Engineer: The target is the phosphate transport system regulatory protein PhoU from Sphingomonas: MTDDPLLLRLGQELDYARRMLDAMGDDLCSDPAVVMRHETALQTVDIAGQMLGHIATVIRSSRREEAVELIGMGDLKARLTRRSLG

The starting antibody Fv, numbered sequentially along each chain, is: VH: EVQLVESGGGLVQPGGSLRLSCAASGFVLRVFVIHWVRQAPGKGLEWVAGIDPKDGSTYYADSVKGRFTISADTSKNTAYLQMNSLRAEDTAVYYCARSKSLKSEPLKYWGQGTLVTVSS VL: DIQMTQSPSSLSASVGDRVTITCRASQFIDLQSLAWYQQKPGKAPKLLIYGASLLQSGVPSRFSGSGSGTDFTLTISSLQPEDFATYYCQQSYSTPRTFGQGTKVEIK

Predicted complex (target, then binder):
């Protein structure tokens, strides 16, 4: 893990945000009417939570490029390895 | 409150069949992946089967493929494991468990398990 | 299939000891795919750590997880009497999901 206290705190905030999204998803998925109408949106919440978790791991890593290569989410990995920010 | 309750375990002879149920409450079963995990007496945990609600796909460990069938009934909020051609090595406590996706997510919620004993 | 190998298979330690359990995957896996579970006799497993290092809600802070690639570690910083249990790692990177063989922790 990195020695930078700010990067460690940023990673913790990303994990906290992930847990908030997880809790929201669990609550919404307890209602069949919400699931019926909004299944794609609920899947988006889950995907966003997973992205936050991966980003938090990368930010806290002392070897960030190596951490990116281990990401199993292909689209996220591709975006984090691009040469340009666009 | 999220709960999973297994039922249907019991004593069965080799070659016999059983159907296990996993009744879910506190969440809509169709949007989560349901897994069966078993544990033989005194042994470790073995993943057995999973059902992915996105497309209804089913997945099996090689040890049970062709003999076991996982399914779900969304109207009853219940998952099932149909076990056919049972063998002595299928003797175990069977747990159902829930994850958000088939891959990359933990088994956060577990039932209490139901015992299946395959013996002559 | 990805094999998960835990070490040690069992250990005995005193209350207050630092305990370390290792888990090795037969190939590289991403960090989000590694979880640790605690199981007490007669009970269902309980999630302790997910994403290799993230503490599940309600789990005491003496538990921590680390590692990457193929080598992962669960640490109990100060062993308590209630930590008598068997611990399992699990990968969810590929199907079938696989568990380590388990590590039984006994309190002296």
């Amino acid at each position: 893990m990195t020695d930078d206290p700010l990067l460690l705190r940023l990673g913790q905030e990303l994990d906290y945000a992930r847990r908030m999204l997880d809790a929201m998803g669990d609550d919404l998925c307890s209602d069949p009417a919400v699931v019926m109408r909004h299944e794609t949106a609920l899947q988006t919440v889950d995907i966003a939570g997973q992205m936050l978790g991966h980003i938090a791991t990368v930010i806290r890593s002392s070897r960030r490029e190596e951490a990116v290569e281990l990401i199993g989410m292909g689209d996220l990995k591709a975006r984090l390895t691009r040469r340009s920010l666009g | 409150e999220v709960q999973l309750v297994e039922s249907g375990g019991g004593l069965v002879q080799p070659g016999g069949s059983l159907r296990l149920s996993c009744a879910a409450s506190g969440f809509v079963l169709r949007v989560f992946v349901i897994h069966w995990v078993r544990q033989a007496p005194g042994k470790g945990l073995e993943w057995v089967a999973g059902i992915d609600p996105k497309d209804g796909s089913t997945y099996y460990a090689d040890s049970v493929k062709g003999r076991f069938t996982i399914s779900a009934d969304t109207s009853k909020n219940t998952a099932y494991l149909q076990m056919n051609s049972l063998r002595a090595e299928d003797t175990a406590v069977y747990y159902c468990a829930r994850s958000k996706s088939l891959k990359s997510e933990p088994l956060k919620y577990w039932g209490q398990g139901t015992l299946v004993t395959v013996s002559s | 299939d990805i094999q998960m190998t835990q070490s040690p298979s069992s250990l005995s330690a005193s209350v207050g000891d630092r305990v370390t359990i290792t888990c090795r995957a037969s190939q590289f896996i991403d960090l989000q795919s590694l979880a640790w579970y605690q199981q007490k006799p007669g009970k269902a497993p309980k999630l302790l750590i997910y994403g290799a290092s993230l503490l599940q809600s309600g789990v005491p802070s003496r538990f921590s997880g680390s590692g990457s690639g193929t080598d992962f570690t669960l640490t109990i910083s100060s062993l308590q009497p209630e930590d008598f249990a068997t611990y399992y790692c699990q990968q969810s990177y590929s199907t079938p999901r696989t568990f380590g063989q388990g590590t039984k922790v006994e309190i002296k």

All structures and binding effects here are computed, with none measured.

The first design is heavy F27→S/light D30→Y. F27 grazes target C29 and S30, while D30 rests against target I71 and G72, hydrogen bonding to the G72 backbone. How does it fare?

Analyst: It is disfavored by the calculation, and no reliable pose emerges. Losing aspartate's hydrogen bond may matter, but so may losing the phenylalanine.

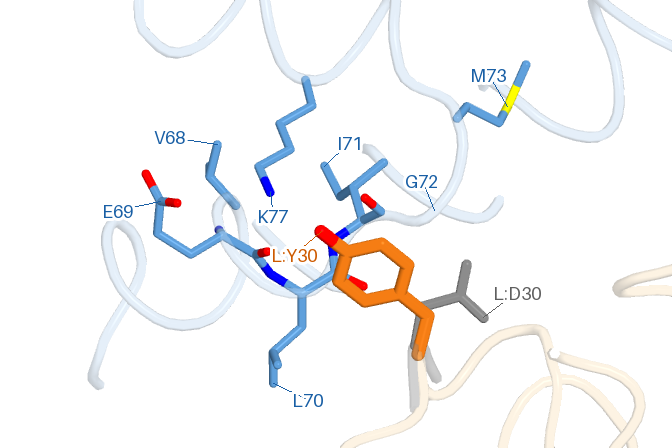
Light D30→Y laid onto the earlier pose near target I71 and G72, with the old side chain gray, the new orange and target residues blue. In every panel, a dashed line is a polar contact in that particular model; the text counts only contacts that most of the models share.

Engineer: What about heavy E105→L/light Q32→H? E105 pairs with target R18 but lies near the like-charged D46. Q32 hydrogen bonds to target R18 and the G53 backbone.

Analyst: The calculation is indifferent, so the starting design remains the incumbent. Both R18 interactions go, perhaps offset by removing the repulsion and by histidine's hydrogen bonds to target H54 and T57.

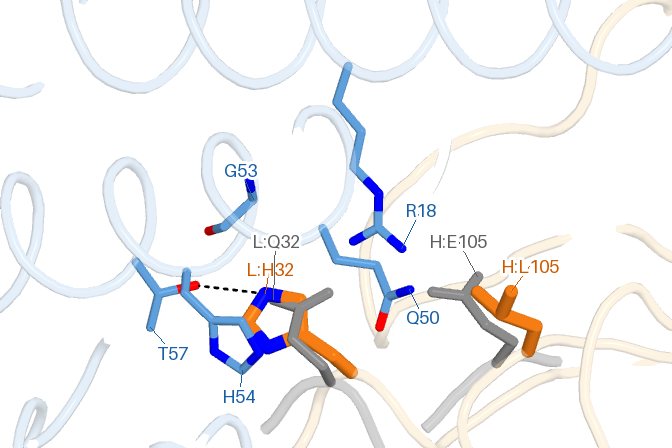
Light Q32→H/heavy E105→L among target R18, Q50, H54 and T57.

Engineer: Next is light A52→Q/L54→V, in CDR-L2. A52 has no steady contact, and L54 leans on target D15.

Analyst: This pair is favored and becomes the incumbent. Q52 finds no steady partner and V54 only brushes target D15 and R19, so the contacts don't explain the gain.

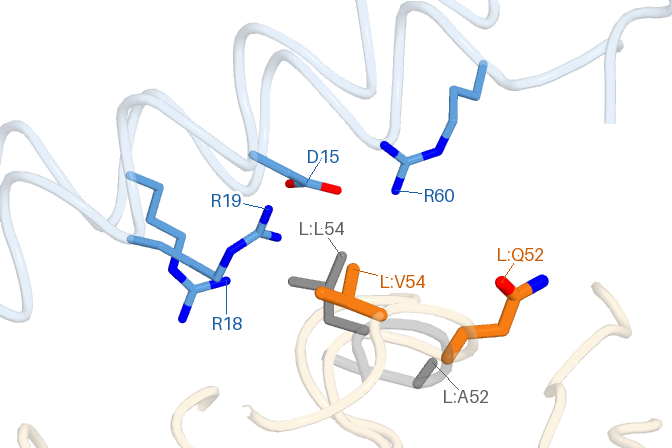
Light L54→V/A52→Q near target D15 and R19.

Engineer: And heavy S101→D/heavy Y109→G/light F28→V? S101 skims target Q50, Y109 skims D26, and F28 lies against L70.

Analyst: It comes out level, and the incumbent stays. Valine still meets target L70, suggesting that a smaller hydrophobic group can serve there.

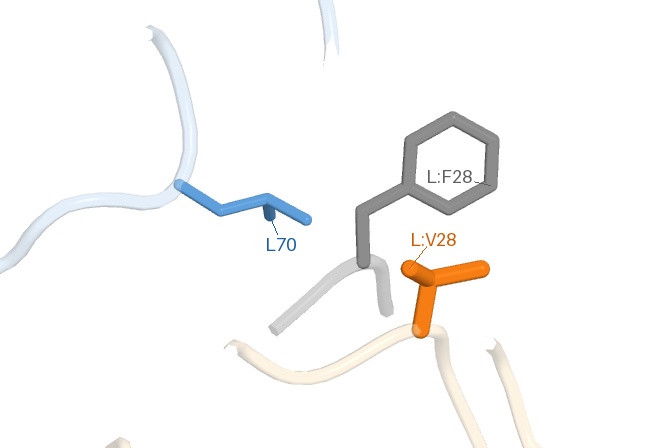
Light F28→V beside target L70.

Engineer: Consider heavy V28→I/heavy Y109→F/light Y93→K. V28 sits against target P32 and V35, with a backbone hydrogen bond to C29. Y109 grazes target D26, and Y93 contacts L70.

Analyst: The calculation disfavors it and gives no dependable pose. Isoleucine might crowd that backbone pairing, though any of the substitutions could be responsible.

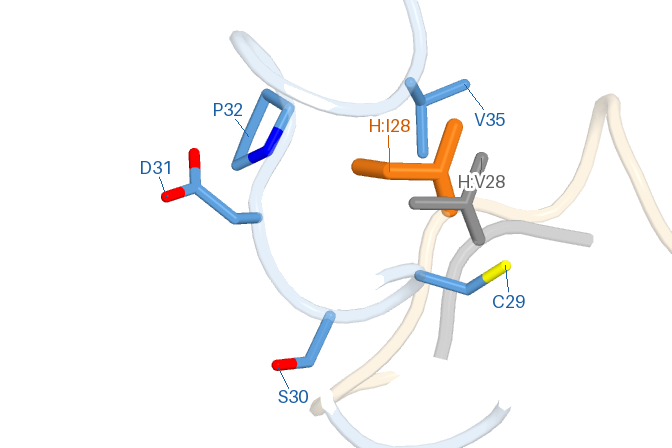
Heavy V28→I near target C29, P32 and V35.

Engineer: How about heavy K100→R/heavy E105→L/light S53→D? K100 forms salt bridges with target D22 and D46, E105 forms one with R18, and S53 brushes R60.

Analyst: Disfavored, with the placement uncertain. E105→L was tolerated in an earlier pairing, which casts some suspicion on the bulkier arginine or the added aspartate.

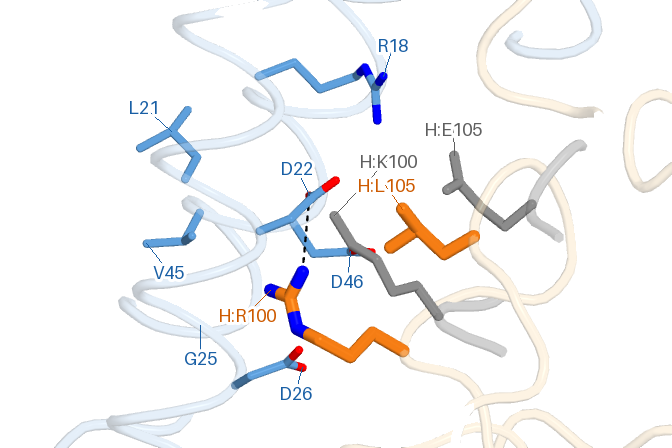
Heavy K100→R/E105→L near target R18, D22 and D46.

Engineer: Now heavy K54→R/S104→N. K54, in CDR-H2, just reaches target Q43, and S104, in CDR-H3, just reaches H54.

Analyst: Predicted binding is about unchanged, so neither is kept. Arginine grazes target E39 and Q43, and asparagine grazes R18, H54 and G72, probably too lightly to matter.

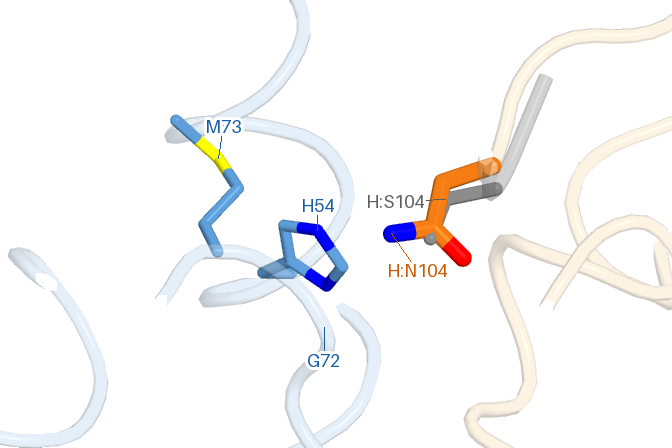
Heavy S104→N near target H54 and G72.

Engineer: What of heavy R30→S/heavy K108→R/light V54→I? R30 makes a salt bridge with target E39, K108 makes one with D26, and V54 skims D15 and R19.

Analyst: This design is disfavored. Isoleucine settles against target D15 and R19, but serine loses E39, and R108 switches to D22, close to the positive R18. The poorer charge pairing plausibly outweighs the added packing.

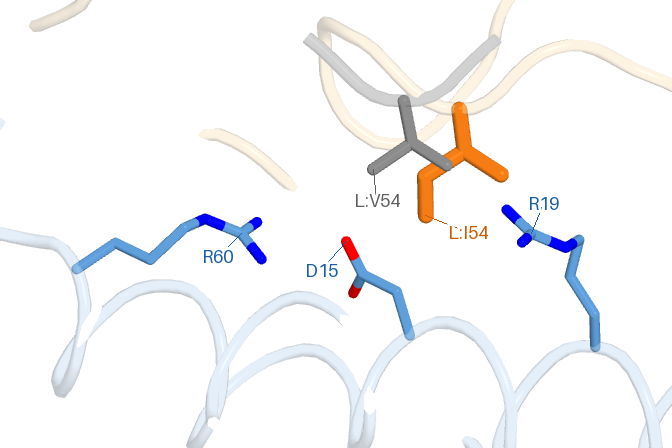
Light V54→I beside target D15 and R19.

Engineer: Then heavy S104→N/light V54→F? S104 has only its faint contact with target H54, and V54 its faint ones with D15 and R19.

Analyst: The calculation favors it, making it the incumbent. The ring spans target G11, Q12, D15, A56, T57 and R60, while light Y50 gains a hydrogen bond to D15. N104 rests against target H54, but did little in its earlier pairing. The likelier cause is phenylalanine covering a helical surface where glycine and alanine leave room.

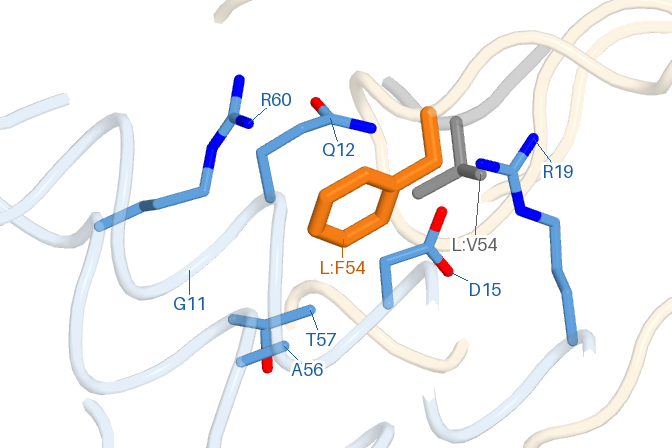
Light V54→F among target G11, Q12, D15, A56, T57 and R60.

Engineer: Take heavy F27→L/light D30→W. F27 still grazes target C29 and S30. D30 now contacts L70 and keeps its bond to the G72 backbone.

Analyst: It is strongly disfavored, without a trustworthy pose. Tryptophan may fit poorly where a short polar group sat, but heavy F27 changes too.

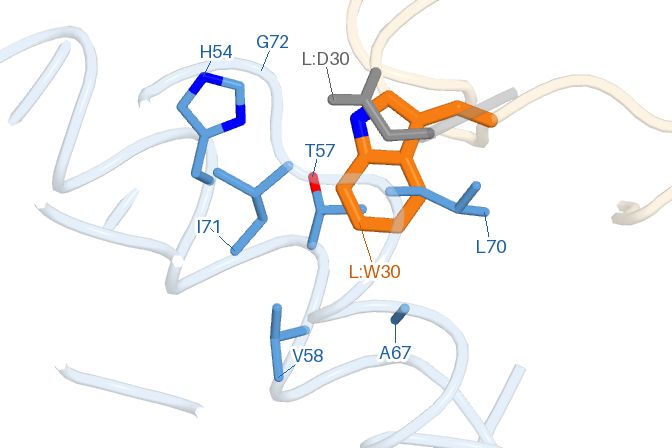
Light D30→W near target H54, L70 and G72.

Engineer: And light Q52→A/F54→L, restoring the starting residues? Q52 brushes target M1, and F54 covers the patch from G11 to R60.

Analyst: The reversal is disfavored. The pose shifts, leucine reaches only target D15, R18 and R19, and heavy K100 loses its salt bridge to D22. The ring may help hold the whole Fv in position.

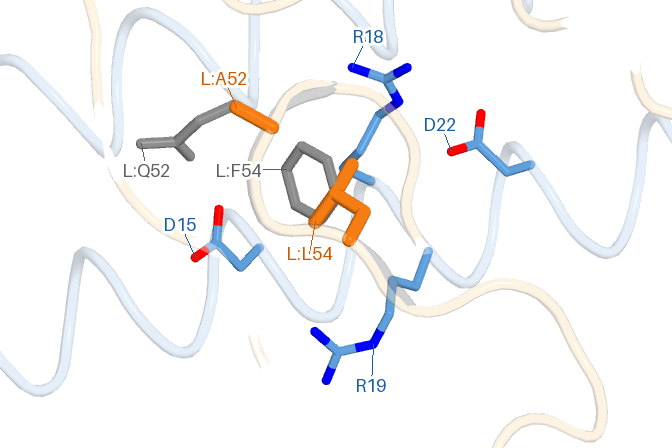
Light F54→L/Q52→A near target D15, R18 and R19, with the old binder laid onto the new pose.

Engineer: What happens with heavy G26→N/light D30→Y? G26 skims target S30, and D30 contacts L70 and the G72 backbone.

Analyst: The calculation disfavors it by a wide margin. Tyrosine hydrogen bonds to target H54 and touches T57 and L70, but the G72 bond disappears, and heavy N104 and light Q32 lose their packing with H54. It may displace its neighbors, although replacing glycine could also strain CDR-H1.

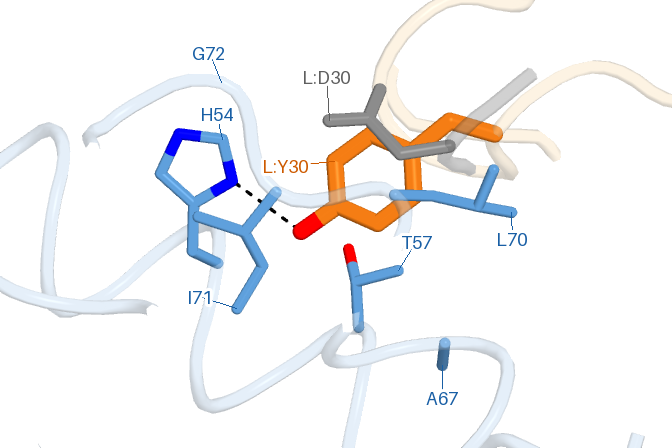
Light D30→Y among target H54, T57, L70 and G72.

Engineer: Next, heavy V28→L/light D30→E/light L55→V. V28 holds target C29, P32 and V35, D30 bonds to the G72 backbone, and L55 brushes R19.

Analyst: Strongly disfavored, and the pose is unresolved. Glutamate keeps the charge, so side-chain length may matter at light 30 or heavy 28, though neither is isolated.

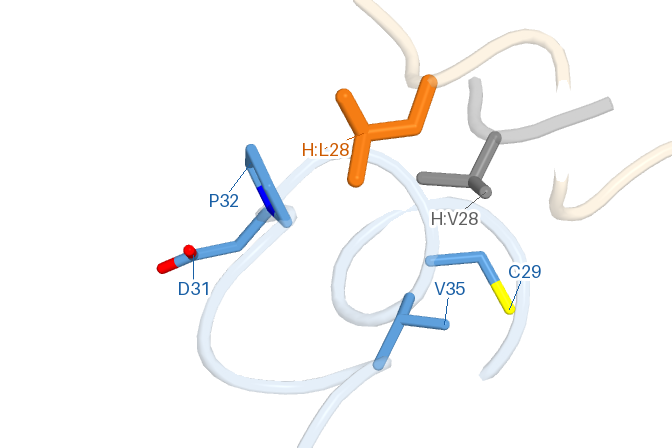
Heavy V28→L near target C29, P32 and V35.

Engineer: How about heavy K54→R/light I29→L/light Y93→D? K54 grazes target Q43 and I29 grazes L70. Y93, in CDR-L3, lies against L70 and hydrogen bonds to its backbone.

Analyst: The calculation strongly favors this one, and it takes over as incumbent. R54 lightly touches the acidic target E39 and D46, L29 still grazes L70, and D93 has no steady contact. Heavy S101 and E105 gain hydrogen bonds to target Q50. The interface may settle better overall, but the direct contacts explain little and no single substitution earns the credit.

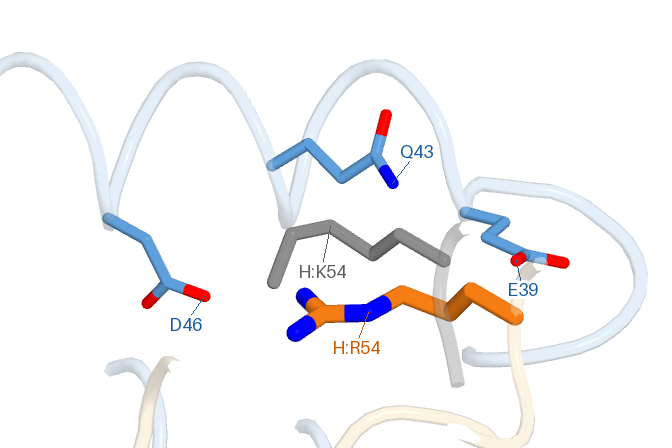
Heavy K54→R near target E39, Q43 and D46.

Engineer: Now heavy R30→S/light F54→L/light Q56→D. R30 pairs with target E39, F54 covers D15, A56, T57 and R60, and Q56 has no steady partner.

Analyst: That combination is disfavored. Serine merely brushes target V35, leucine retreats to D15 and R19, and D56 finds no partner. Light Y50 also loses D15. Giving up both the salt bridge and the ring's coverage is the probable cost.

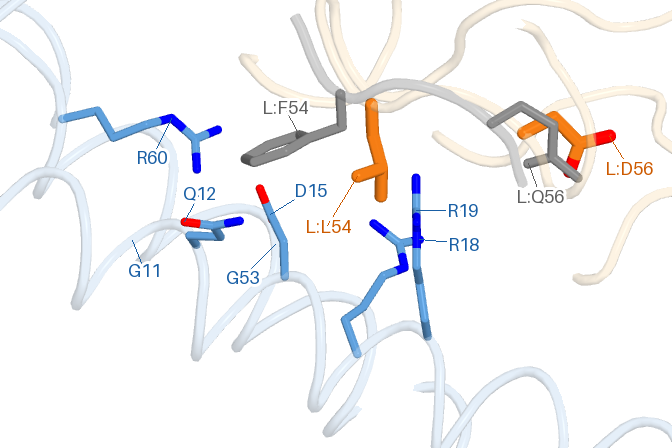
Light F54→L/Q56→D near target D15, R19 and R60.

Engineer: What about heavy R54→K/light F54→I? R54 skims target E39 and D46, while F54 spans D15, A56, T57 and R60.

Analyst: The calculation disfavors it. Lysine grazes target Q43, and isoleucine reaches only D15 and R19. Light Y50 loses D15 again, and heavy S101 loses its bond to Q50. This fits a preference for the ring, though the arginine may contribute.

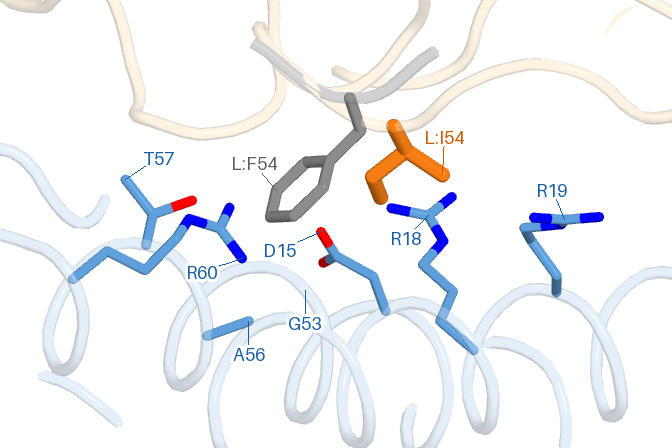
Light F54→I near target D15, R19, T57 and R60.

Engineer: And heavy Y109→A/light L31→N? Y109 brushes target D26. L31 nestles among T57, A67, L70 and I71, with a backbone hydrogen bond to L70.

Analyst: It is heavily disfavored. Asparagine keeps target T57 and bonds to H54 but abandons A67, L70 and I71, while alanine has no steady contact. Removing Y109 was tolerated in an earlier combination, so a polar residue in this hydrophobic pocket is the likelier problem.

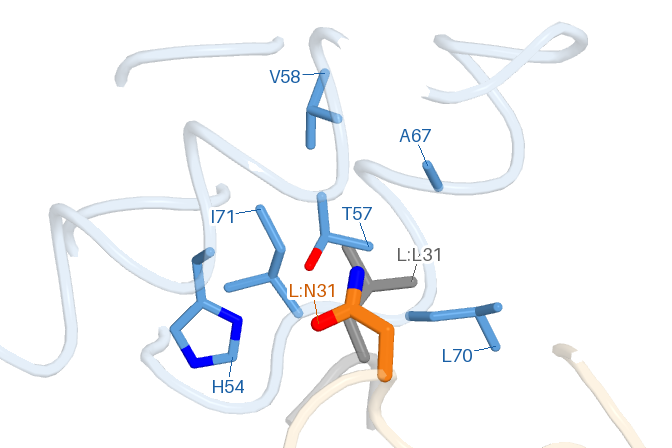
Light L31→N among target H54, T57, A67, L70 and I71.

Engineer: Which design is best overall?

Analyst: The one carrying heavy K54→R/S104→N and light I29→L/A52→Q/L54→F/Y93→D. The calculation strongly favors it over the start and is confident of its interface. Its sequence is: VH: EVQLVESGGGLVQPGGSLRLSCAASGFVLRVFVIHWVRQAPGKGLEWVAGIDPRDGSTYYADSVKGRFTISADTSKNTAYLQMNSLRAEDTAVYYCARSKSLKNEPLKYWGQGTLVTVSS VL: DIQMTQSPSSLSASVGDRVTITCRASQFLDLQSLAWYQQKPGKAPKLLIYGQSFLQSGVPSRFSGSGSGTDFTLTISSLQPEDFATYYCQQSDSTPRTFGQGTKVEIK

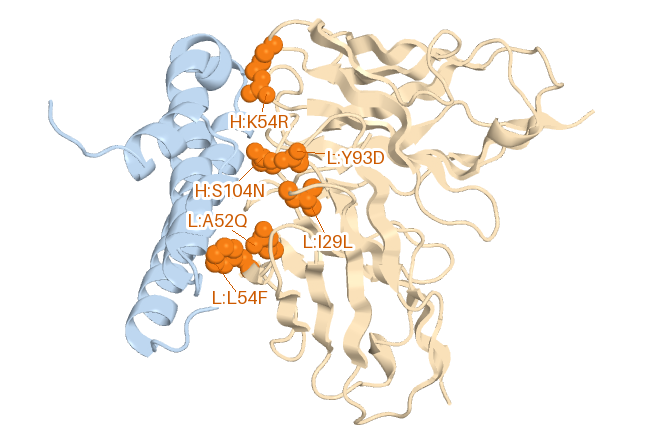
The final complex, with the target pale blue, the binder pale orange and side chains that differ from the start as orange spheres.

Engineer: So what does this target want from a binder?

Analyst: On the light chain, the predictions favor an aromatic ring at 54 across target D15, A56, T57 and R60, with Y50 bonding to D15. They favor hydrophobic L31 in the pocket by target L70 and I71, and a nonpolar residue at 28 against L70. Short, polar D30 reaches target H54 and the G72 backbone, while Q32 bonds to G53 and T57.

On the heavy chain, the favored design sets V28, V31 and F32 against the target's C29 to V35 stretch. Positive R30 and R98 pair with target E39 and D26, K100 lies against D22, and polar S101 and E105 bond to Q50.

The predictions argue against enlarging light D30 or heavy V28, making light L31 polar, dropping the charge of heavy R30, or trading light F54 for leucine or isoleucine. Each of those changes came with other substitutions, so the individual preferences remain inferences.